Side-chain swaps in an antibody Fv against a paired amphipathic helix protein

The target is a paired amphipathic helix repeat-containing protein from Arabidopsis.

Target sequence: MEPTPDEIDVQMSLRHGGKTTSDALAYIWQVKDTFRDQRENYDMFRMLMFNFKAKRIDQSTLYARLKKLFKEHKNLIIGFNTFLPLGDKIILDGDVEASTSSTARDY

Starting Fv, with VH and VL each numbered sequentially: VH: EVQLVESGGGLVQPGGSLRLSCAASGYTIDDFWTNWVRQAPGKGLEWVGRISLWFEQTQYSGKFKGRFTISADTSKNTAYLQMNSLRAEDTAVYYCARLNSVYGRIFDVWGQGTLVTVSS VL: DIQMTQSPSSLSASVGDRVTITCRSSQSLLSEDGNNYLEWYQQKPGKAPKLLIYKASSLQSGVPSRFSGSGSGTDFTLTISSLQPEDFATYYCFQNKNNTGTFGQGTKVEIK

Predicted complex (target, then binder):
Amino acid sequence: MEPTPDEIDVQMSLRHGGKTTSDALAYIWQVKDTFRDQRENYDMFRMLMFNFKAKRIDQSTLYARLKKLFKEHKNLIIGFNTFLPLGDKIILDGDVEASTSSTARDY
Amino acid sequence: EVQLVESGGGLVQPGGSLRLSCAASGYTIDDFWTNWVRQAPGKGLEWVGRISLWFEQTQYSGKFKGRFTISADTSKNTAYLQMNSLRAEDTAVYYCARLNSVYGRIFDVWGQGTLVTVSS
Amino acid sequence: DIQMTQSPSSLSASVGDRVTITCRSSQSLLSEDGNNYLEWYQQKPGKAPKLLIYKASSLQSGVPSRFSGSGSGTDFTLTISSLQPEDFATYYCFQNKNNTGTFGQGTKVEIK
Repeated sequence: MEPTPDEIDVQMSLRHGGKTTSDALAYIWQVKDTFRDQRENYDMFRMLMFNFKAKRIDQSTLYARLKKLFKEHKNLIIGFNTFLPLGDKIILDGDVEASTSSTARDY
Repeated sequence: EVQLVESGGGLVQPGGSLRLSCAASGYTIDDFWTNWVRQAPGKGLEWVGRISLWFEQTQYSGKFKGRFTISADTSKNTAYLQMNSLRAEDTAVYYCARLNSVYGRIFDVWGQGTLVTVSS
Repeated sequence: DIQMTQSPSSLSASVGDRVTITCRSSQSLLSEDGNNYLEWYQQKPGKAPKLLIYKASSLQSGVPSRFSGSGSGTDFTLTISSLQPEDFATYYCFQNKNNTGTFGQGTKVEIK
């Protein structure tokens, strides 16, 4: 299966941490399909990945913009986290903080 | 237990080179940025730079003008600081530190430091 | 690089005193995610630094509640509400917003 040129750019950003080429392409197609009626959102996703790889934006900026872009599609954040290292996960607002178990339900 | 241990410090002449090691245990260095921070005797902390093998990026303080290079070796779970064209002002204790960005951007694990002395 | 200016460079205080240390950055440390990436570290002689505060105002686990951080943008403050004997140390702010990090010059806190 042959990726398109736009998919190759994003795929190269996601080929780490034991993930296969197929894993990255499947995620990229999921993002593309999710935004099939909102092409500008898929184009923004591509631009963010390119700019991060090119060091034009830092990790905190990337994560903030991805959370905004995927605001109504939290499954895409969960999927993106599978490509991130343990030390650099994106935290969703409803997630349990590790500070105490009593604050986790967010009480 | 998560630990970082620096090694490779010692006495070196001006103009010389030295490579420091930062050996990690209890985690894989691919999962976290590894930072180098130095402190000259009686002086403040100075951030040198950091590396992520996962993101294939290195970042440096502009103060060192390309004299220092950070690298890492996954098979040895070790990061390195290569220092070239050493000067007396490079005399310092050199620390490595793990950056954890999950809940904040913090140095959550530090090594004990290794002393580099640059003297004639 | 972002410049960090910390003041004072040293201070003397008594046990029980309220101590404030300030840090100013040459650029805003406020990120698009709404967080200020400013940290406070404590360092005792011969030891590696210890994190006290992250994101300007979040207290690290295990750090006594007498420590607090405040500020946003370019101006930040570390406060020790009632100084204890174990608080004699040097304190550093650190910016970690962009692709580089920068420590302030440090503030040495000494007992009177």

All structures and outcomes here come from computation, and none has been measured in the laboratory.

Trial 1 combines the swaps VH Q57L/VL E32F, and predicted binding is weaker than for the starting design, which remains the template. In CDR-H2, VH Q57 hydrogen bonds to the backbone of target F52 and rests against target K55. Leucine cannot form that bond and only grazes the lysine, and neighbouring VH T58 loses its backbone bond to the same residue. In CDR-L1, VL E32 trades a salt bridge with target R65 for packing against target A64 and R65. The new nonpolar contact probably fails to repay the lost polar ones, though neither swap can be blamed alone.

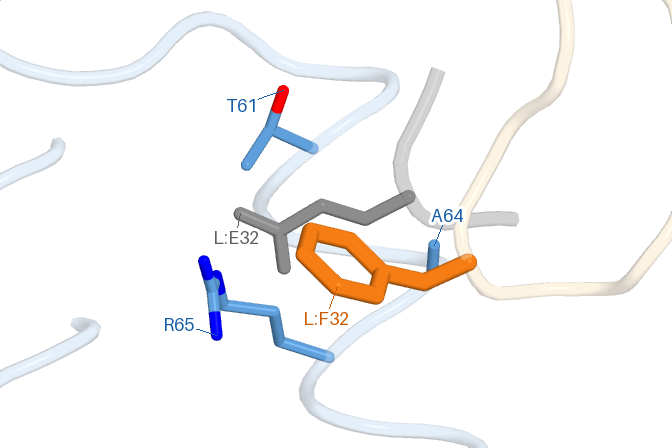
VL E32F beside target T61, A64 and R65, with the old side chain gray, the new one orange and the target's residues blue. Each close-up shows one of several predicted models, with close polar atoms joined by dashes; the discussion ignores those that don't recur across predictions.

Trial 2 makes the swap VH S101N, which is expected to help. At this CDR-H3 position, both residues form a backbone hydrogen bond with target G87, and both hydrogen bond to and pack against target D88. The longer amide may meet the aspartate with better geometry, but the contacts do not explain the gain, and VH V102 even loses its packing against target I91. This design becomes the template.

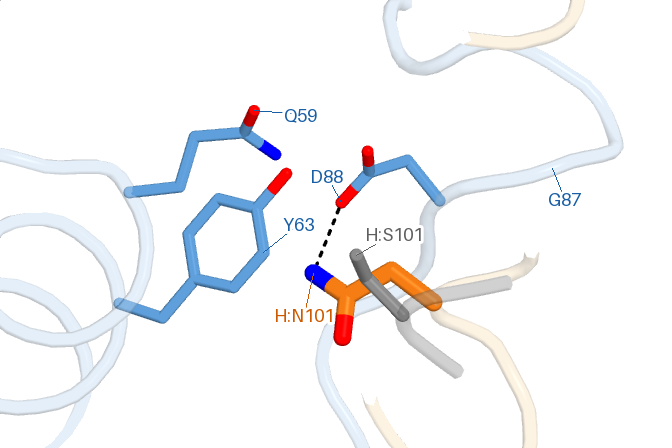
VH S101N with target Q59, Y63, G87 and D88.

In trial 3, VH Q57D leaves predicted binding about the same. Aspartate gives up the hydrogen bond to the target F52 backbone and forms a salt bridge with target K55. Elsewhere, VH V102 regains target I91, while VH D31 and W33 lose packing against target P85 and Q59, respectively. One polar interaction seems to substitute for another, and the template keeps glutamine.

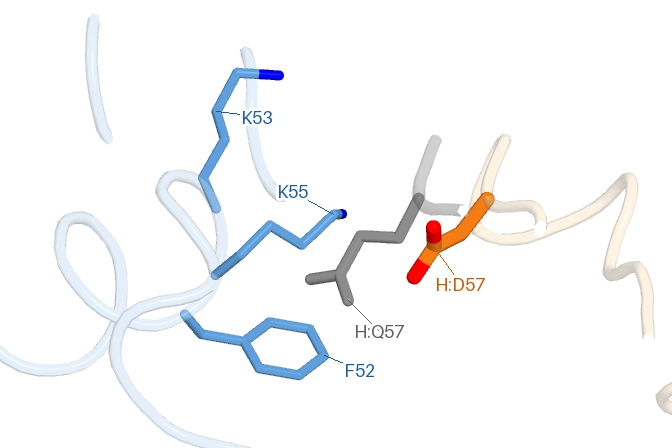
VH Q57D with target F52, K53 and K55.

Trial 4 introduces VL Y54T, with no appreciable effect on predicted binding. Neither tyrosine nor threonine keeps a steady contact with the target from this framework position, so removing the ring presumably costs the interface little. The swap is not kept.

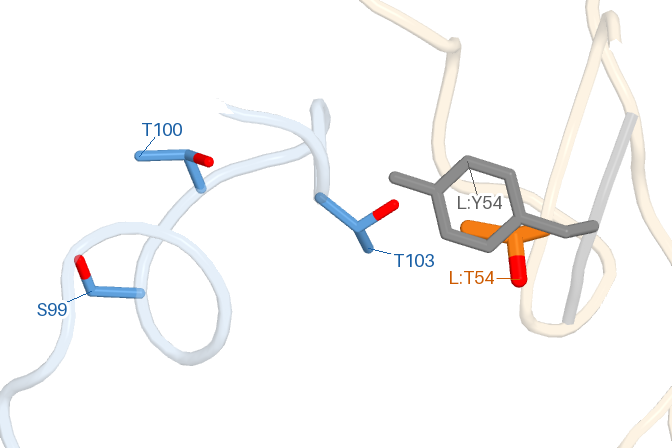
VL Y54T with target S99, T100 and T103.

Trial 5 pairs VH F55I/N101S, and predicted binding is far weaker. The ring of VH F55 in CDR-H2 lies against target F52, Q59, L84, P85 and D88, spanning helix and loop residues. The smaller, branched isoleucine reaches only target F52 and Q59, and the Fv shifts on the target. Serine keeps the bonds to target G87 and D88 but undoes the gain of trial 2. The size of the drop suggests that losing the ring adds a cost of its own, although the swaps come together. The template is unchanged.

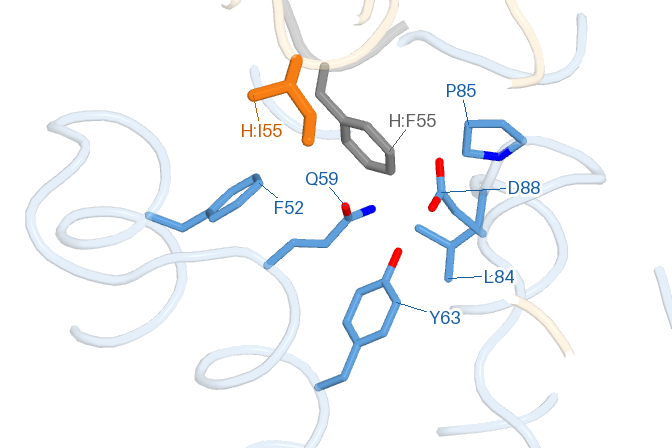
VH F55I with target F52, Q59, Y63, L84, P85 and D88.

The swap in trial 6, VH D31L, is expected to hurt. In CDR-H1, aspartate packs against target P85 and L86 and makes a backbone hydrogen bond with target G87. Leucine preserves all but the proline contact, and VH F32 gains packing against target L86. The lost contact may matter, or a polar side chain may simply suit this spot better despite its nonpolar neighbours. Aspartate stays.

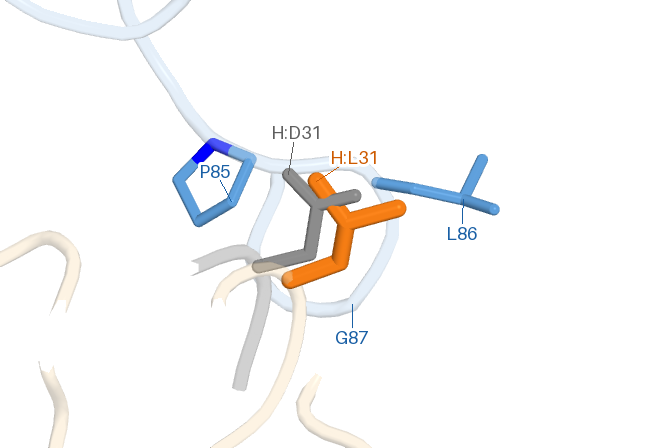
VH D31L with target P85, L86 and G87.

With VH Q57W/VL N99F in trial 7, predicted binding is stronger. Tryptophan forfeits glutamine's hydrogen bond but lays its broad ring against target F52, K55 and D58. In CDR-L3, VL N99 only brushes target K55 and D58, whereas phenylalanine packs against target I57 and D58. VH E56 also gains a backbone hydrogen bond to target K55, while VH W33 loses its bond to target Q59. Fuller coverage of this target loop is a plausible cause, but the credit cannot be divided between the rings. Both swaps enter the template.

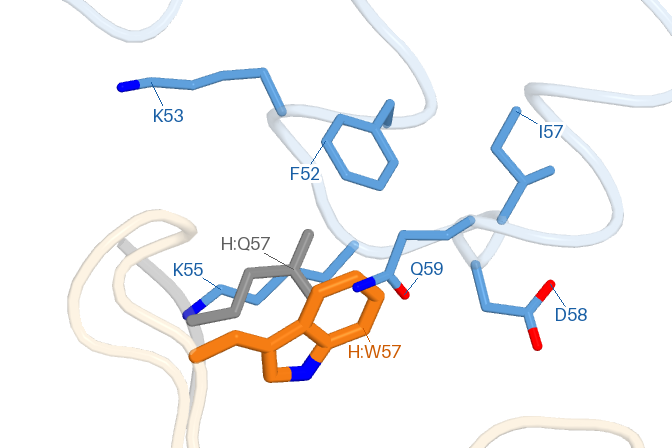
VH Q57W with target F52, K53, K55, I57, D58 and Q59.

Trial 8 tests VH D30E/VL N98G and is expected to make little difference. Either acid at VH 30 barely reaches target P85. VL N98 lies at the fringe of target D58 and S60, and glycine there makes a backbone hydrogen bond to the aspartate, perhaps through added flexibility. A salt bridge also appears between VH E56 and target K53. These extra contacts bring no clear benefit, and neither swap is carried forward.

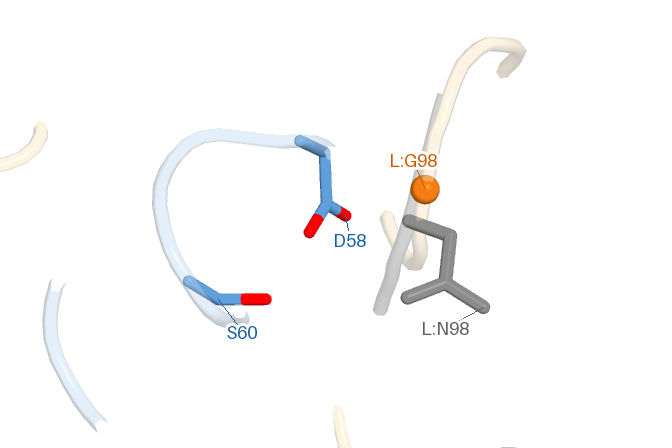
VL N98G with target D58 and S60.

In trial 9, VH F32S weakens predicted binding. This CDR-H1 phenylalanine lies against target G87, where the absence of a side chain lets a flat ring approach the backbone. Serine hardly reaches the glycine. The binding pose moves, VH F55 loses target D88, and VH V102 loses target G87, although new contacts form elsewhere. The ring therefore seems to help seat its neighbours on this target loop, and the template retains it.

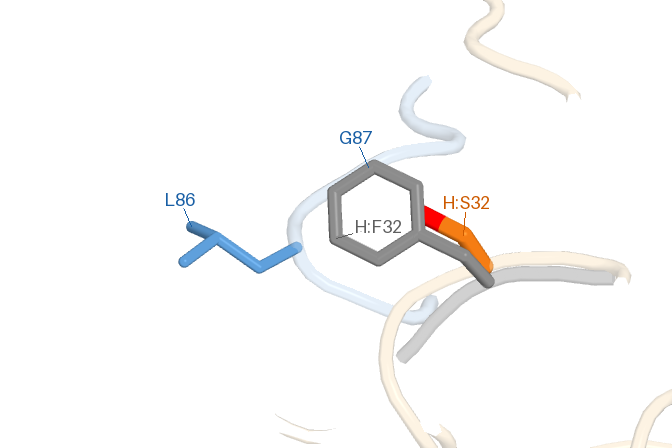
VH F32S with target L86 and G87.

Trial 10 makes the swap VL S61Q, and predicted binding is essentially unchanged. Neither side chain at this CDR-L2 position engages the target consistently, which probably explains the indifference. Elsewhere, VH W54 gains a backbone hydrogen bond to target H16 and loses packing against target F83. The template stays as it is.

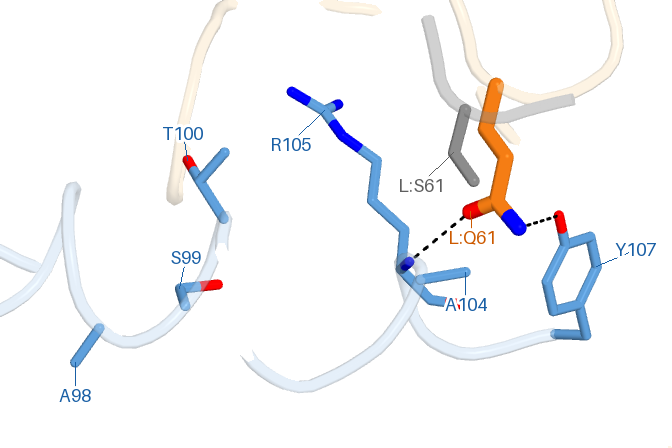
VL S61Q with target A98, S99, T100, A104, R105 and Y107.

VH W57R, in trial 11, is expected neither to help nor to hurt. Arginine's long chain still packs against target F52 and K55. It also hydrogen bonds to the backbones of target F52 and I57 and replaces the packing against target D58 with a salt bridge. These polar interactions apparently make up for the missing ring, so this position need not be aromatic. Tryptophan remains in the template.

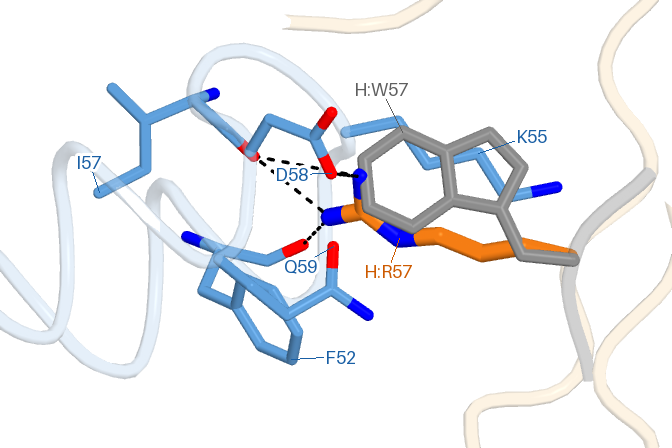
VH W57R with target F52, K55, I57, D58 and Q59.

Trial 12 introduces VH N100D, and predicted binding holds about level. Both residues make only glancing contact with target G87 from CDR-H3, and VH V102 picks up packing against target K89. The added charge has no evident partner, which may be why it matters so little. The swap is left out.

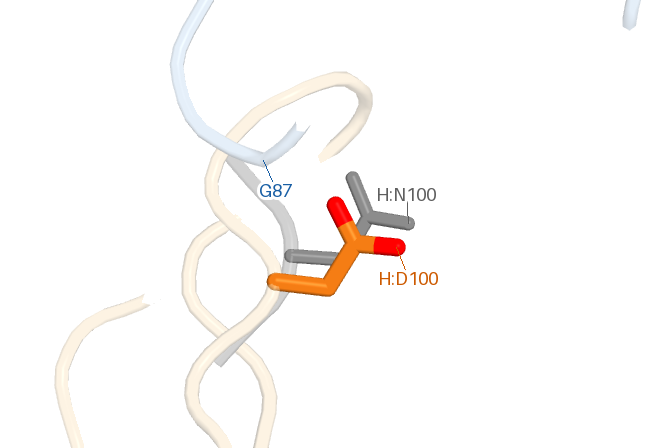
VH N100D with target G87.

Trial 13 combines VH W54Q/N101Q, a pair that is expected to hurt. In CDR-H2, VH W54 covers target G17, F83, L84 and P85 and hydrogen bonds to the F83 backbone. Glutamine keeps only the proline among these and turns to target H16. At VH 101, glutamine retains the bonds to target G87 and D88 and adds one to target Q59, but loses the packing against D88 and a backbone bond that the template makes with target K89. Both swaps thus trade packing for new hydrogen bonds, and either could be responsible. Neither is kept.

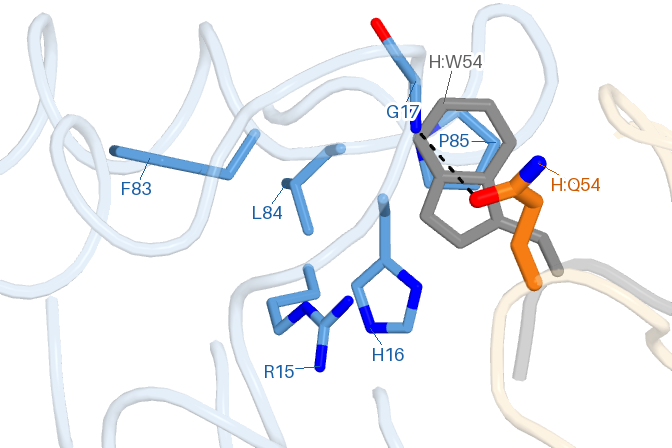
VH W54Q with target R15, H16, G17, F83, L84 and P85.

In trial 14, VH E56D has little effect on predicted binding. Both acids make the same backbone hydrogen bond with target K55, an interaction that probably depends little on side-chain length. The template keeps glutamate.

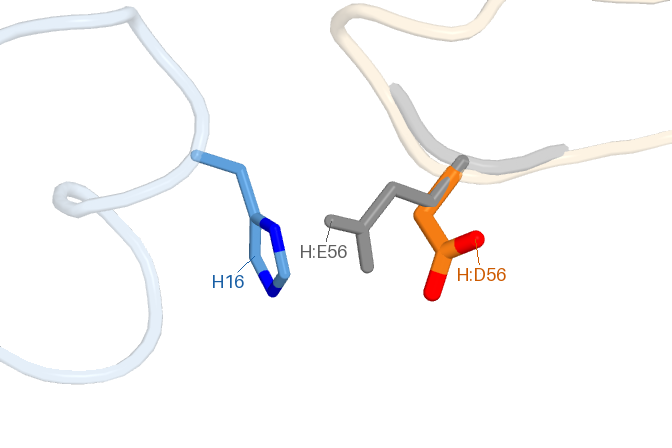
VH E56D with target H16.

Trial 15 makes the swap VH W33H, and predicted binding is weaker. This CDR-H1 tryptophan packs against target Q59, whereas the smaller histidine hydrogen bonds to target D88 instead. VH W54 also loses its packing against target F83, while VL S31 and Y37 gain contacts with target S60. The large ring appears to be worth more than these replacements, so it stays.

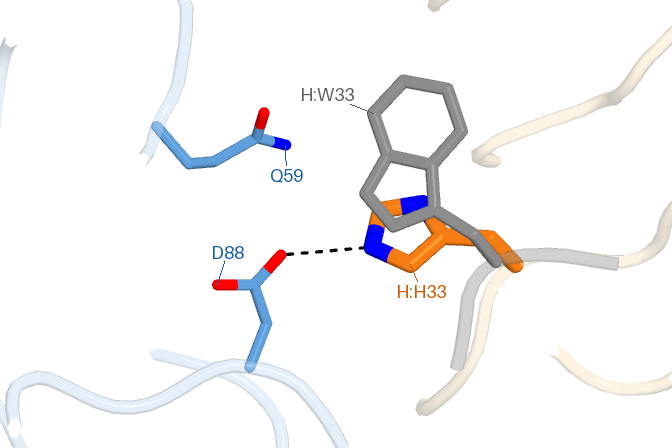
VH W33H with target Q59 and D88.

The best design overall is the template established in trial 7, carrying VH Q57W/S101N and VL N99F. Its predicted binding is far stronger than that of the starting Fv, and its interface is modelled with confidence.

Final sequence: VH: EVQLVESGGGLVQPGGSLRLSCAASGYTIDDFWTNWVRQAPGKGLEWVGRISLWFEWTQYSGKFKGRFTISADTSKNTAYLQMNSLRAEDTAVYYCARLNNVYGRIFDVWGQGTLVTVSS VL: DIQMTQSPSSLSASVGDRVTITCRSSQSLLSEDGNNYLEWYQQKPGKAPKLLIYKASSLQSGVPSRFSGSGSGTDFTLTISSLQPEDFATYYCFQNKNFTGTFGQGTKVEIK

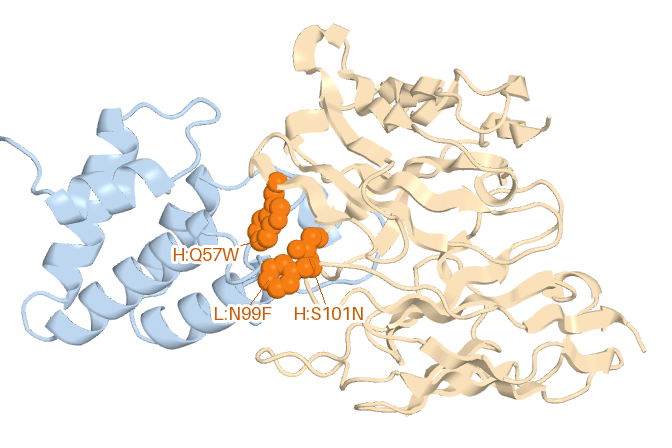
The whole final complex, with the target pale blue, the binder pale orange and the side chains that differ from the start as orange spheres.

The predictions favor a binder that covers two stretches of this target, F52 to Q59 and F83 to K89, largely with aromatic side chains. VH F55 bridges the stretches, VH W54 and F32 lie on the second, and VH W33 rests on target Q59. The case for the rings at VH 32 and 33 comes from single swaps, while that for VH 54 and 55 rests on paired ones. Along target P85 to D88, particular polar residues are also preferred: asparagine over serine at VH 101, and aspartate over leucine at VH 31.

Around target K55 to D58, the favored combination is VL F99 with a large residue at VH 57, either tryptophan or arginine. The salt bridge from VL E32 to target R65 is probably worth keeping, though its value is not isolated. The predictions argue against shrinking the central rings, even in exchange for a hydrogen bond, and against assuming that a more hydrophobic residue will fit better. They show little gain from swaps at positions that scarcely reach the target or that bond to it only through the backbone.